# Reading the interface of a minibinder against a GxxExxY protein

The target is a GxxExxY protein from Flavobacteriaceae, possibly a single domain of it: MSYSREQIEEKIELTIDELYEKDSEIIFETYNLHERSITHRFALYLEKHFADQDYVVDVEYNRMLNDYGEDIIGNEIGKRLDFEKYGKEASAVYPDVIVHKRNTTDNLLEIEMKMQWKNSKKEFDLIKINEYLSQLDYQFGVYLELAENRNECQVNFGPFEIN

The starting design is an 88-residue minibinder: MKKKEDMTYEEGKEELLKNIKEAKKTIKEDPKKEFPLLRMLSVSFDVVDDGINKMLEEGEEVPKEDLKLRQKGDDAIKEVIEEGDKAR

The site on the target includes helical stretches around Asp23 and Arg41, the loop carrying Leu33 and His34, and a region running from Arg63 to Gly69. The binder faces it mainly with helices 2 and 3. All structures and binding outcomes here are predictions from modeled complexes, not measurements. Each trial is compared with the best design so far, called the reference, which is initially the starting design.

## Trial 1

What happens with E34Y + I81E, in binder helices 2 and 3?

Result: The pair is computed to be strongly unfavorable. In the reference, binder Glu34 forms a salt bridge with target Arg41, while binder Ile81 rests against target His40 and Arg41. The variant has no reliable binding pose, so its contacts cannot be read. Removing one charge and putting another at a packing position could both hurt, but their effects cannot be separated.

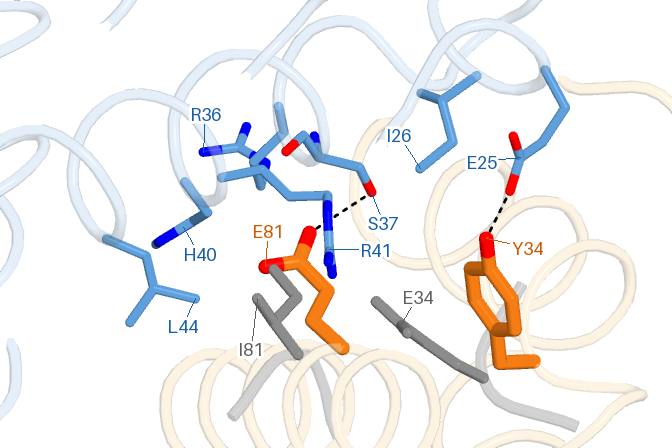
E34Y + I81E near target Ile26, His40 and Arg41, with old side chains gray, new ones orange and target residues blue. Each close-up shows one of several predicted models, with close polar atoms joined by dashes; the text follows the consensus of the predictions, so the two can differ.

## Trial 2

How does the binder respond to E34I + R70T, also in helices 2 and 3?

Result: This combination is computed to be unfavorable. Binder Ile34 finds no lasting partner in place of target Arg41. Binder Arg70 had lain against the like-charged target Arg63, whereas Thr70 packs and hydrogen-bonds with target Tyr61. The pose shifts, bringing binder Phe45 and Asp49 to Tyr61 too, and salt bridges to target Arg36 and Lys22 disappear. The new contacts apparently fail to repay these losses.

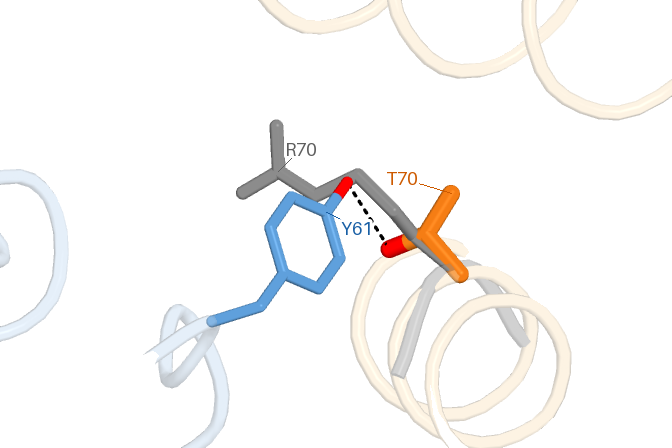
R70T beside target Tyr61, with the old binder laid onto the new pose.

## Trial 3

What does the charge reversal R70E do in helix 3?

Result: Its computed effect is about neutral. Binder Glu70 replaces the like-charge pairing with target Arg63 by a salt bridge, and binder Asn53 gains a hydrogen bond to that arginine. However, binder Phe35 and Leu38 lose their packing on target Tyr31 and Leu33, respectively, which may cancel the benefit. The reference keeps Arg70.

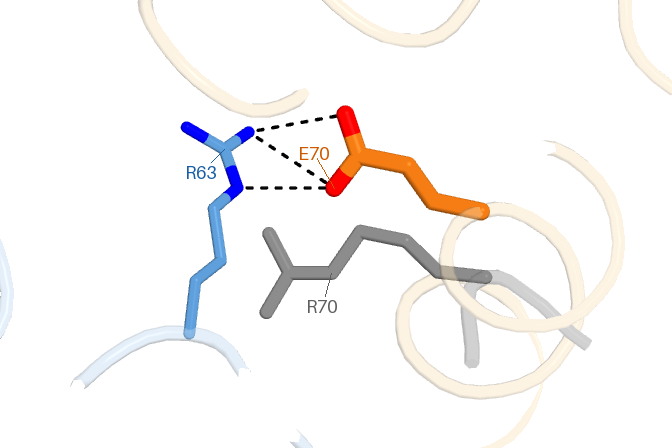
R70E next to target Arg63.

## Trial 4

How does E34L, in helix 2, fare by itself?

Result: A large unfavorable effect is computed, and no dependable pose emerges. Leucine is close to glutamate in size but cannot form the salt bridge with target Arg41. Because this change stands alone, it suggests that binder Glu34 helps anchor the complex, and that its loss could account for much of the outcome in Trial 1.

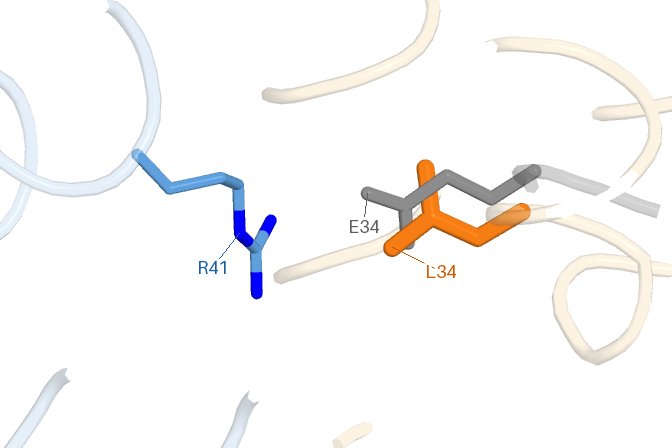
E34L and target Arg41.

## Trial 5

What follows from K78E in helix 3?

Result: Predicted binding stays about the same. Both lysine and glutamate at binder position 78 only graze target His40, so the sign of the charge seems to matter little. Elsewhere, binder Asp49 loses its salt bridge with target Arg36 and binder Arg70 stops packing on target Arg63, with no evident net cost. Lys78 stays.

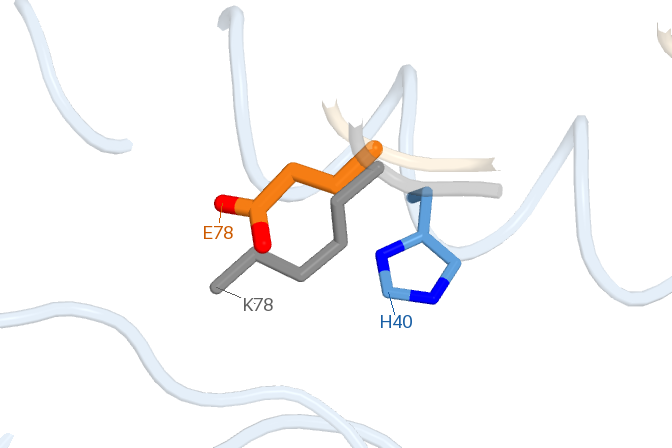
K78E beside target His40.

## Trial 6

What is the effect of S42L in helix 2?

Result: The change is computed to be roughly neutral. Binder Ser42 sits against target His34 and hydrogen-bonds to target Ser37. Leucine gives up that bond and packs on target Arg36 and Ser37, while binder Leu38 and Arg88 lose contacts with target Leu33 and Lys22, respectively. Extra nonpolar contact appears merely to balance what is lost, and the reference retains serine.

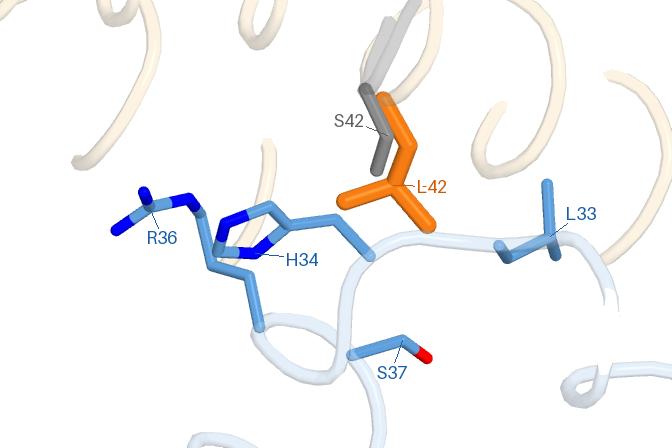
S42L among target Leu33, His34, Arg36 and Ser37.

## Trial 7

What comes of E34D + R70K, which preserves both charges?

Result: Together they are computed to be highly unfavorable. The model settles on no trustworthy pose, leaving no counterpart to the reference's contacts with target Arg41 and Arg63. Aspartate is one carbon shorter than glutamate and may not reach Arg41 properly from binder position 34. That is plausible given the tolerance of position 70 in Trial 3, but neither change is tested alone.

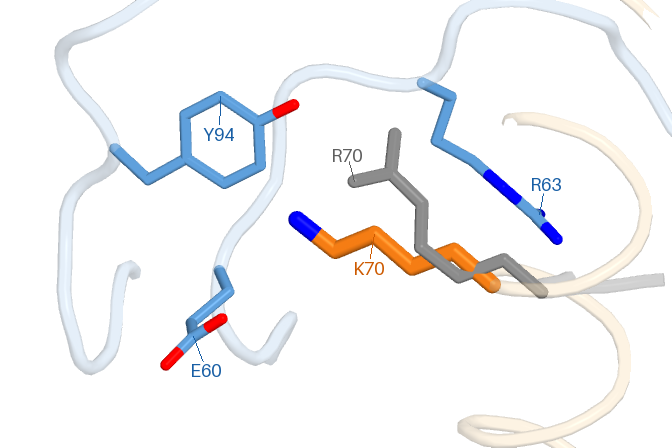
R70K with target Glu60, Arg63 and Tyr94.

## Trial 8

How does R88F affect the binder's C-terminal loop?

Result: Here the computed outcome is unfavorable. Binder Arg88 forms a salt bridge with target Asp23 and hydrogen-bonds to target Tyr45 and the backbone of Lys22, despite lying near the positive Arg41. Phenylalanine only brushes Asp23 and Arg41. Its ring has neither charge nor hydrogen-bond donors, which probably makes it a poor match for this polar patch.

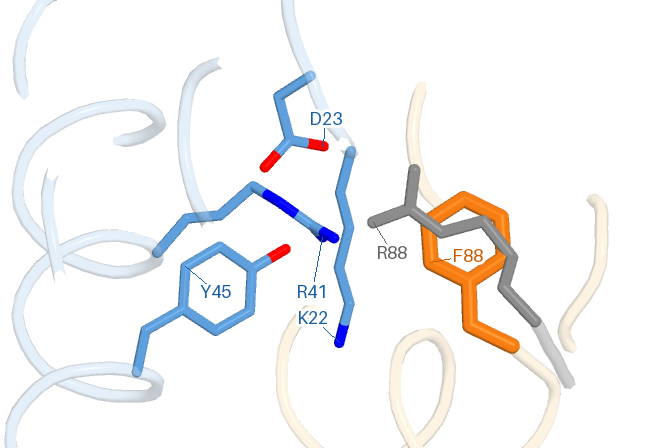
R88F amid target Lys22, Asp23, Arg41 and Tyr45.

## Trial 9

What does K78Y do in helix 3?

Result: Tyrosine is computed to be unfavorable. It packs on target His40, which the lysine hardly reaches, but neighboring binder Ile77 loses its own contact with that histidine. Since glutamate is tolerated at position 78, the difficulty is more likely the bulky ring than the loss of positive charge.

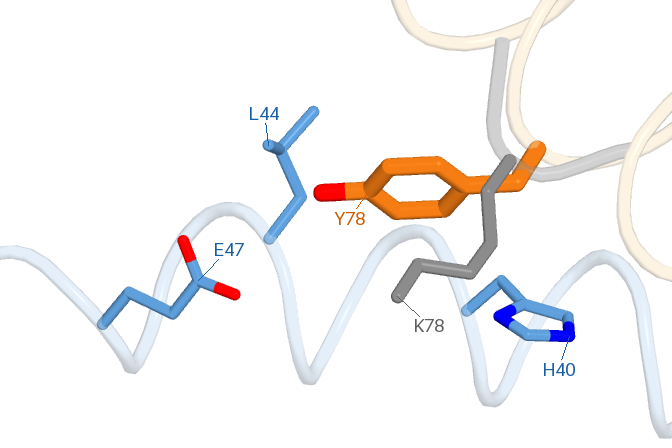
K78Y near target His40, Leu44 and Glu47.

## Trial 10

How does K68R, in helix 3, compare with the reference?

Result: It is computed to be favorable and becomes the new reference. Binder Lys68 only skims target Leu65, Tyr68 and Gly69, whereas arginine settles against Gly69. Its flat guanidinium group may suit the backbone that glycine leaves exposed, although so modest a contact is only a partial explanation.

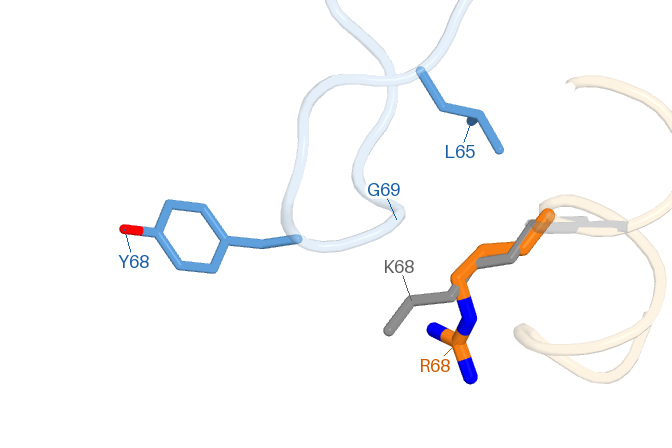
K68R beside target Leu65, Tyr68 and Gly69.

## Trial 11

What happens with L67I at the adjacent position in helix 3?

Result: The swap is computed to be unfavorable. Binder Leu67 lightly touches target Leu65, while isoleucine packs on target Asp67, and binder Gln71 loses its hydrogen bond to the Leu65 backbone. Isoleucine branches closer to the main chain, which may disturb the fit against this loop, and a charged aspartate is an unpromising partner for it.

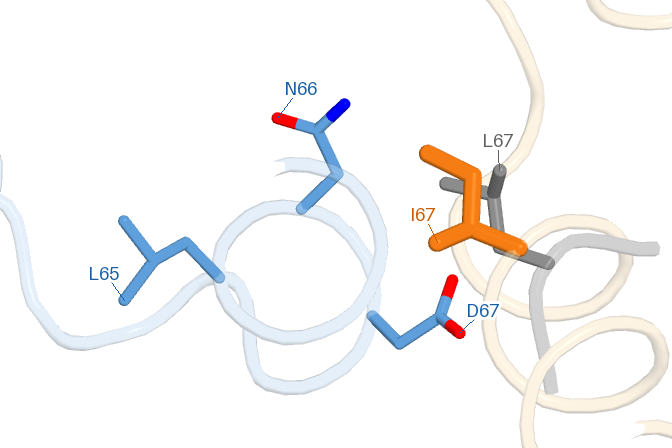
L67I along target Leu65, Asn66 and Asp67.

## Trial 12

What is the outcome of D85E, late in helix 3?

Result: A favorable effect is computed, and the reference now carries Glu85 along with Arg68. Like the aspartate, binder Glu85 forms a salt bridge with target Lys22 and packs on target Leu44, but it also hydrogen-bonds to target Tyr45. The longer reach seems to outweigh its closer approach to the negatively charged target Glu18.

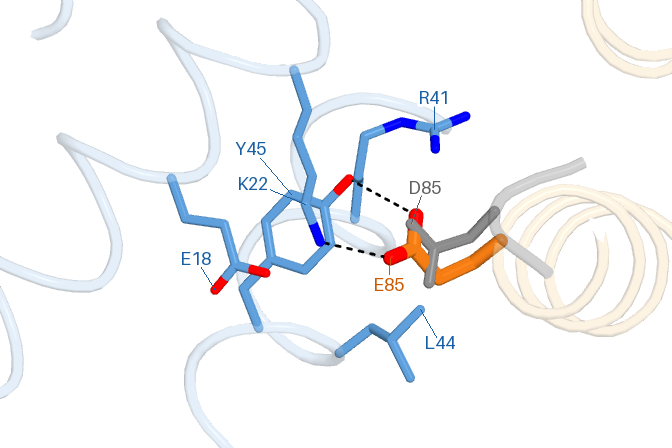
D85E among target Glu18, Lys22, Arg41, Leu44 and Tyr45.

## Trial 13

How does F35Y + D46G, both in helix 2, turn out?

Result: The pair is computed to be favorable, and both changes enter the reference. Binder Phe35 packs on target Ile26. Tyrosine keeps that contact, adds packing on target Glu25 and Tyr31, and hydrogen-bonds to target Asp23. Binder Asp46 has no stable partner in the preceding reference, and Gly46 scarcely meets target His34.

Binder Leu38 and Arg39 also gain packing on target Leu33, and binder Ser42 bonds to the His34 backbone, while binder Gln71 lets go of target Leu65. The hydroxyl may secure the ring, and glycine may make room for the target loop, but neither can be credited alone.

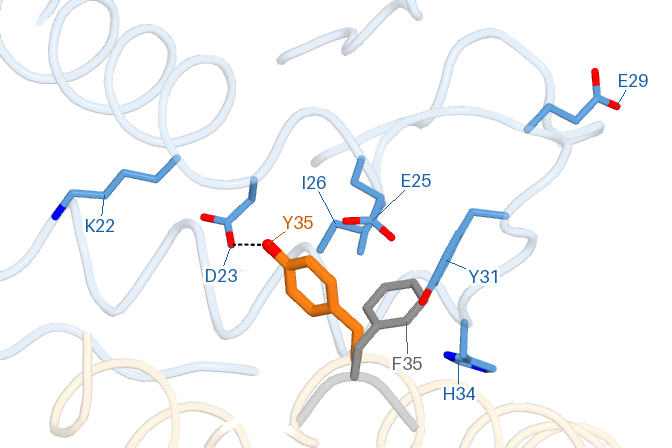
F35Y with target residues including Asp23, Glu25, Ile26 and Tyr31.

## Trial 14

What does N53D do in helix 2?

Result: The added negative charge is computed to be unfavorable, so Asn53 stays. Either residue at this binder position makes only glancing contact with target Tyr94, and binder Glu85 even gains packing on target Tyr45. The contacts do not explain this outcome.

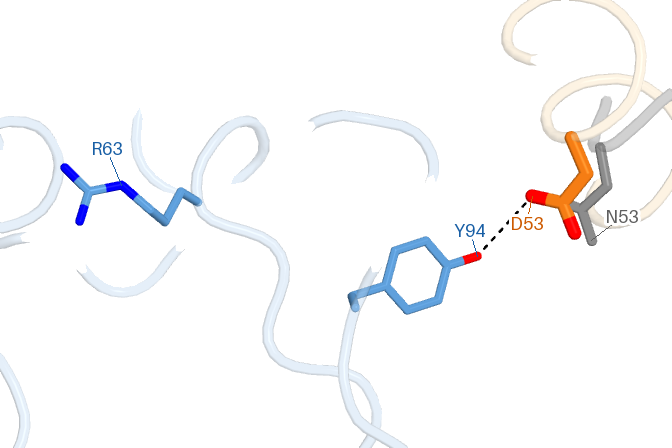
N53D near target Arg63 and Tyr94.

## Trial 15

What follows from Y35S in helix 2?

Result: Serine is computed to be very unfavorable. Binder Tyr35 hydrogen-bonds to target Asp23 and lies against target Glu25, Ile26 and Tyr31, but serine holds none of these contacts. The binder also loses Leu38 packing on target Leu33, the Ser42 bond to target His34, and a salt bridge between Glu85 and target Arg41. A hydroxyl seems of little use without the ring that positions it and fills the space.

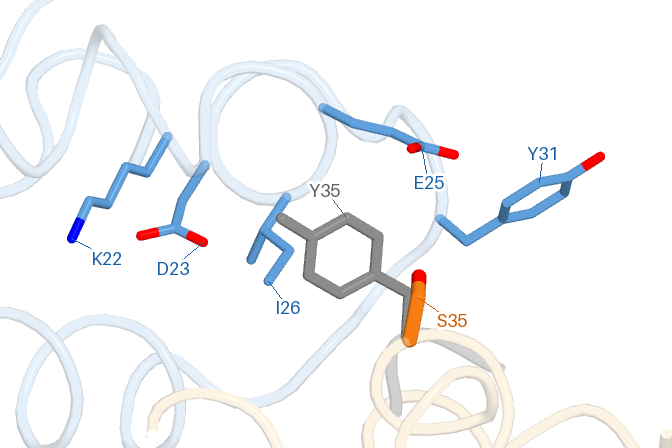
Y35S with target Lys22, Asp23, Glu25, Ile26 and Tyr31.

## Trial 16

How does E34W fare in helix 2?

Result: The computed effect is sharply unfavorable. Binder Glu34 pairs with target Arg41 despite the nearby negative charge of target Asp23. Tryptophan instead packs on target Ile26 and Arg41. Some contacts appear, including a salt bridge from binder Arg39 to target Glu29, but binder Tyr35 loses its bond to Asp23, and Arg39 and Ile77 lose packing. As with the other replacements for Glu34, losing its particular fit with Arg41 is a likely cause.

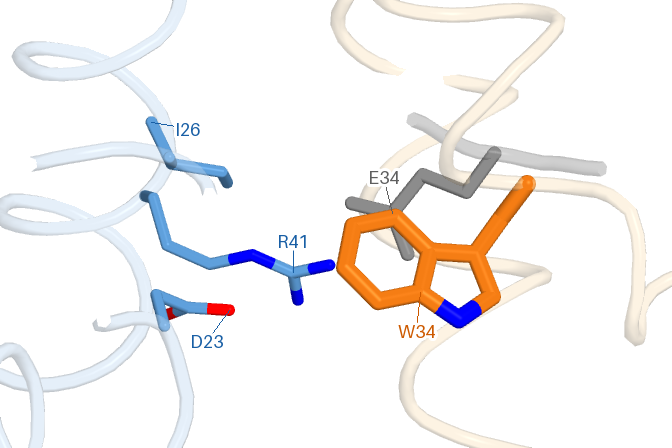
E34W beside target Asp23, Ile26 and Arg41.

## The final design and what the target wants

The best design comes from Trial 13 and carries F35Y + D46G + K68R + D85E: MKKKEDMTYEEGKEELLKNIKEAKKTIKEDPKKEYPLLRMLSVSFGVVDDGINKMLEEGEEVPKEDLRLRQKGDDAIKEVIEEGEKAR

Its modeled interface is confident, and it is predicted to bind far better than the starting design.

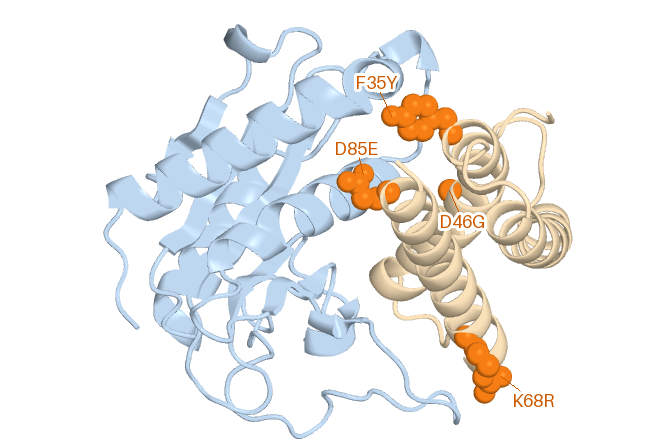
The whole final complex, with the target pale blue, the binder pale orange and side chains that differ from the start as orange spheres.

The predictions favor a binder that meets the charged patch around target Lys22, Asp23 and Arg41 with long, complementary side chains: glutamate at positions 34 and 85, and arginine at 88. They also favor an aromatic ring at 35 against target Ile26 and Tyr31, with tyrosine, introduced alongside Gly46, reaching Asp23 as well.

In the final model, binder Leu38, Arg39, Ser42 and Phe45 cover the target's Leu33–His34 loop, while binder Ile77 and Ile81 provide nonpolar packing along the target helix from Ser37 to Arg41. Binder Asp49, Glu57 and Asp74 pair with target Arg63, Lys121 and Arg36, respectively, though none is tested directly. Arginine is favored at binder position 68, even if its contact is not prominent in the final model, and positions 42, 70 and 78 allow some variation.

The predictions argue against replacing binder Glu34, shrinking residue 35 to serine, placing phenylalanine at 88 or tyrosine at 78, and introducing Ile67 or Asp53.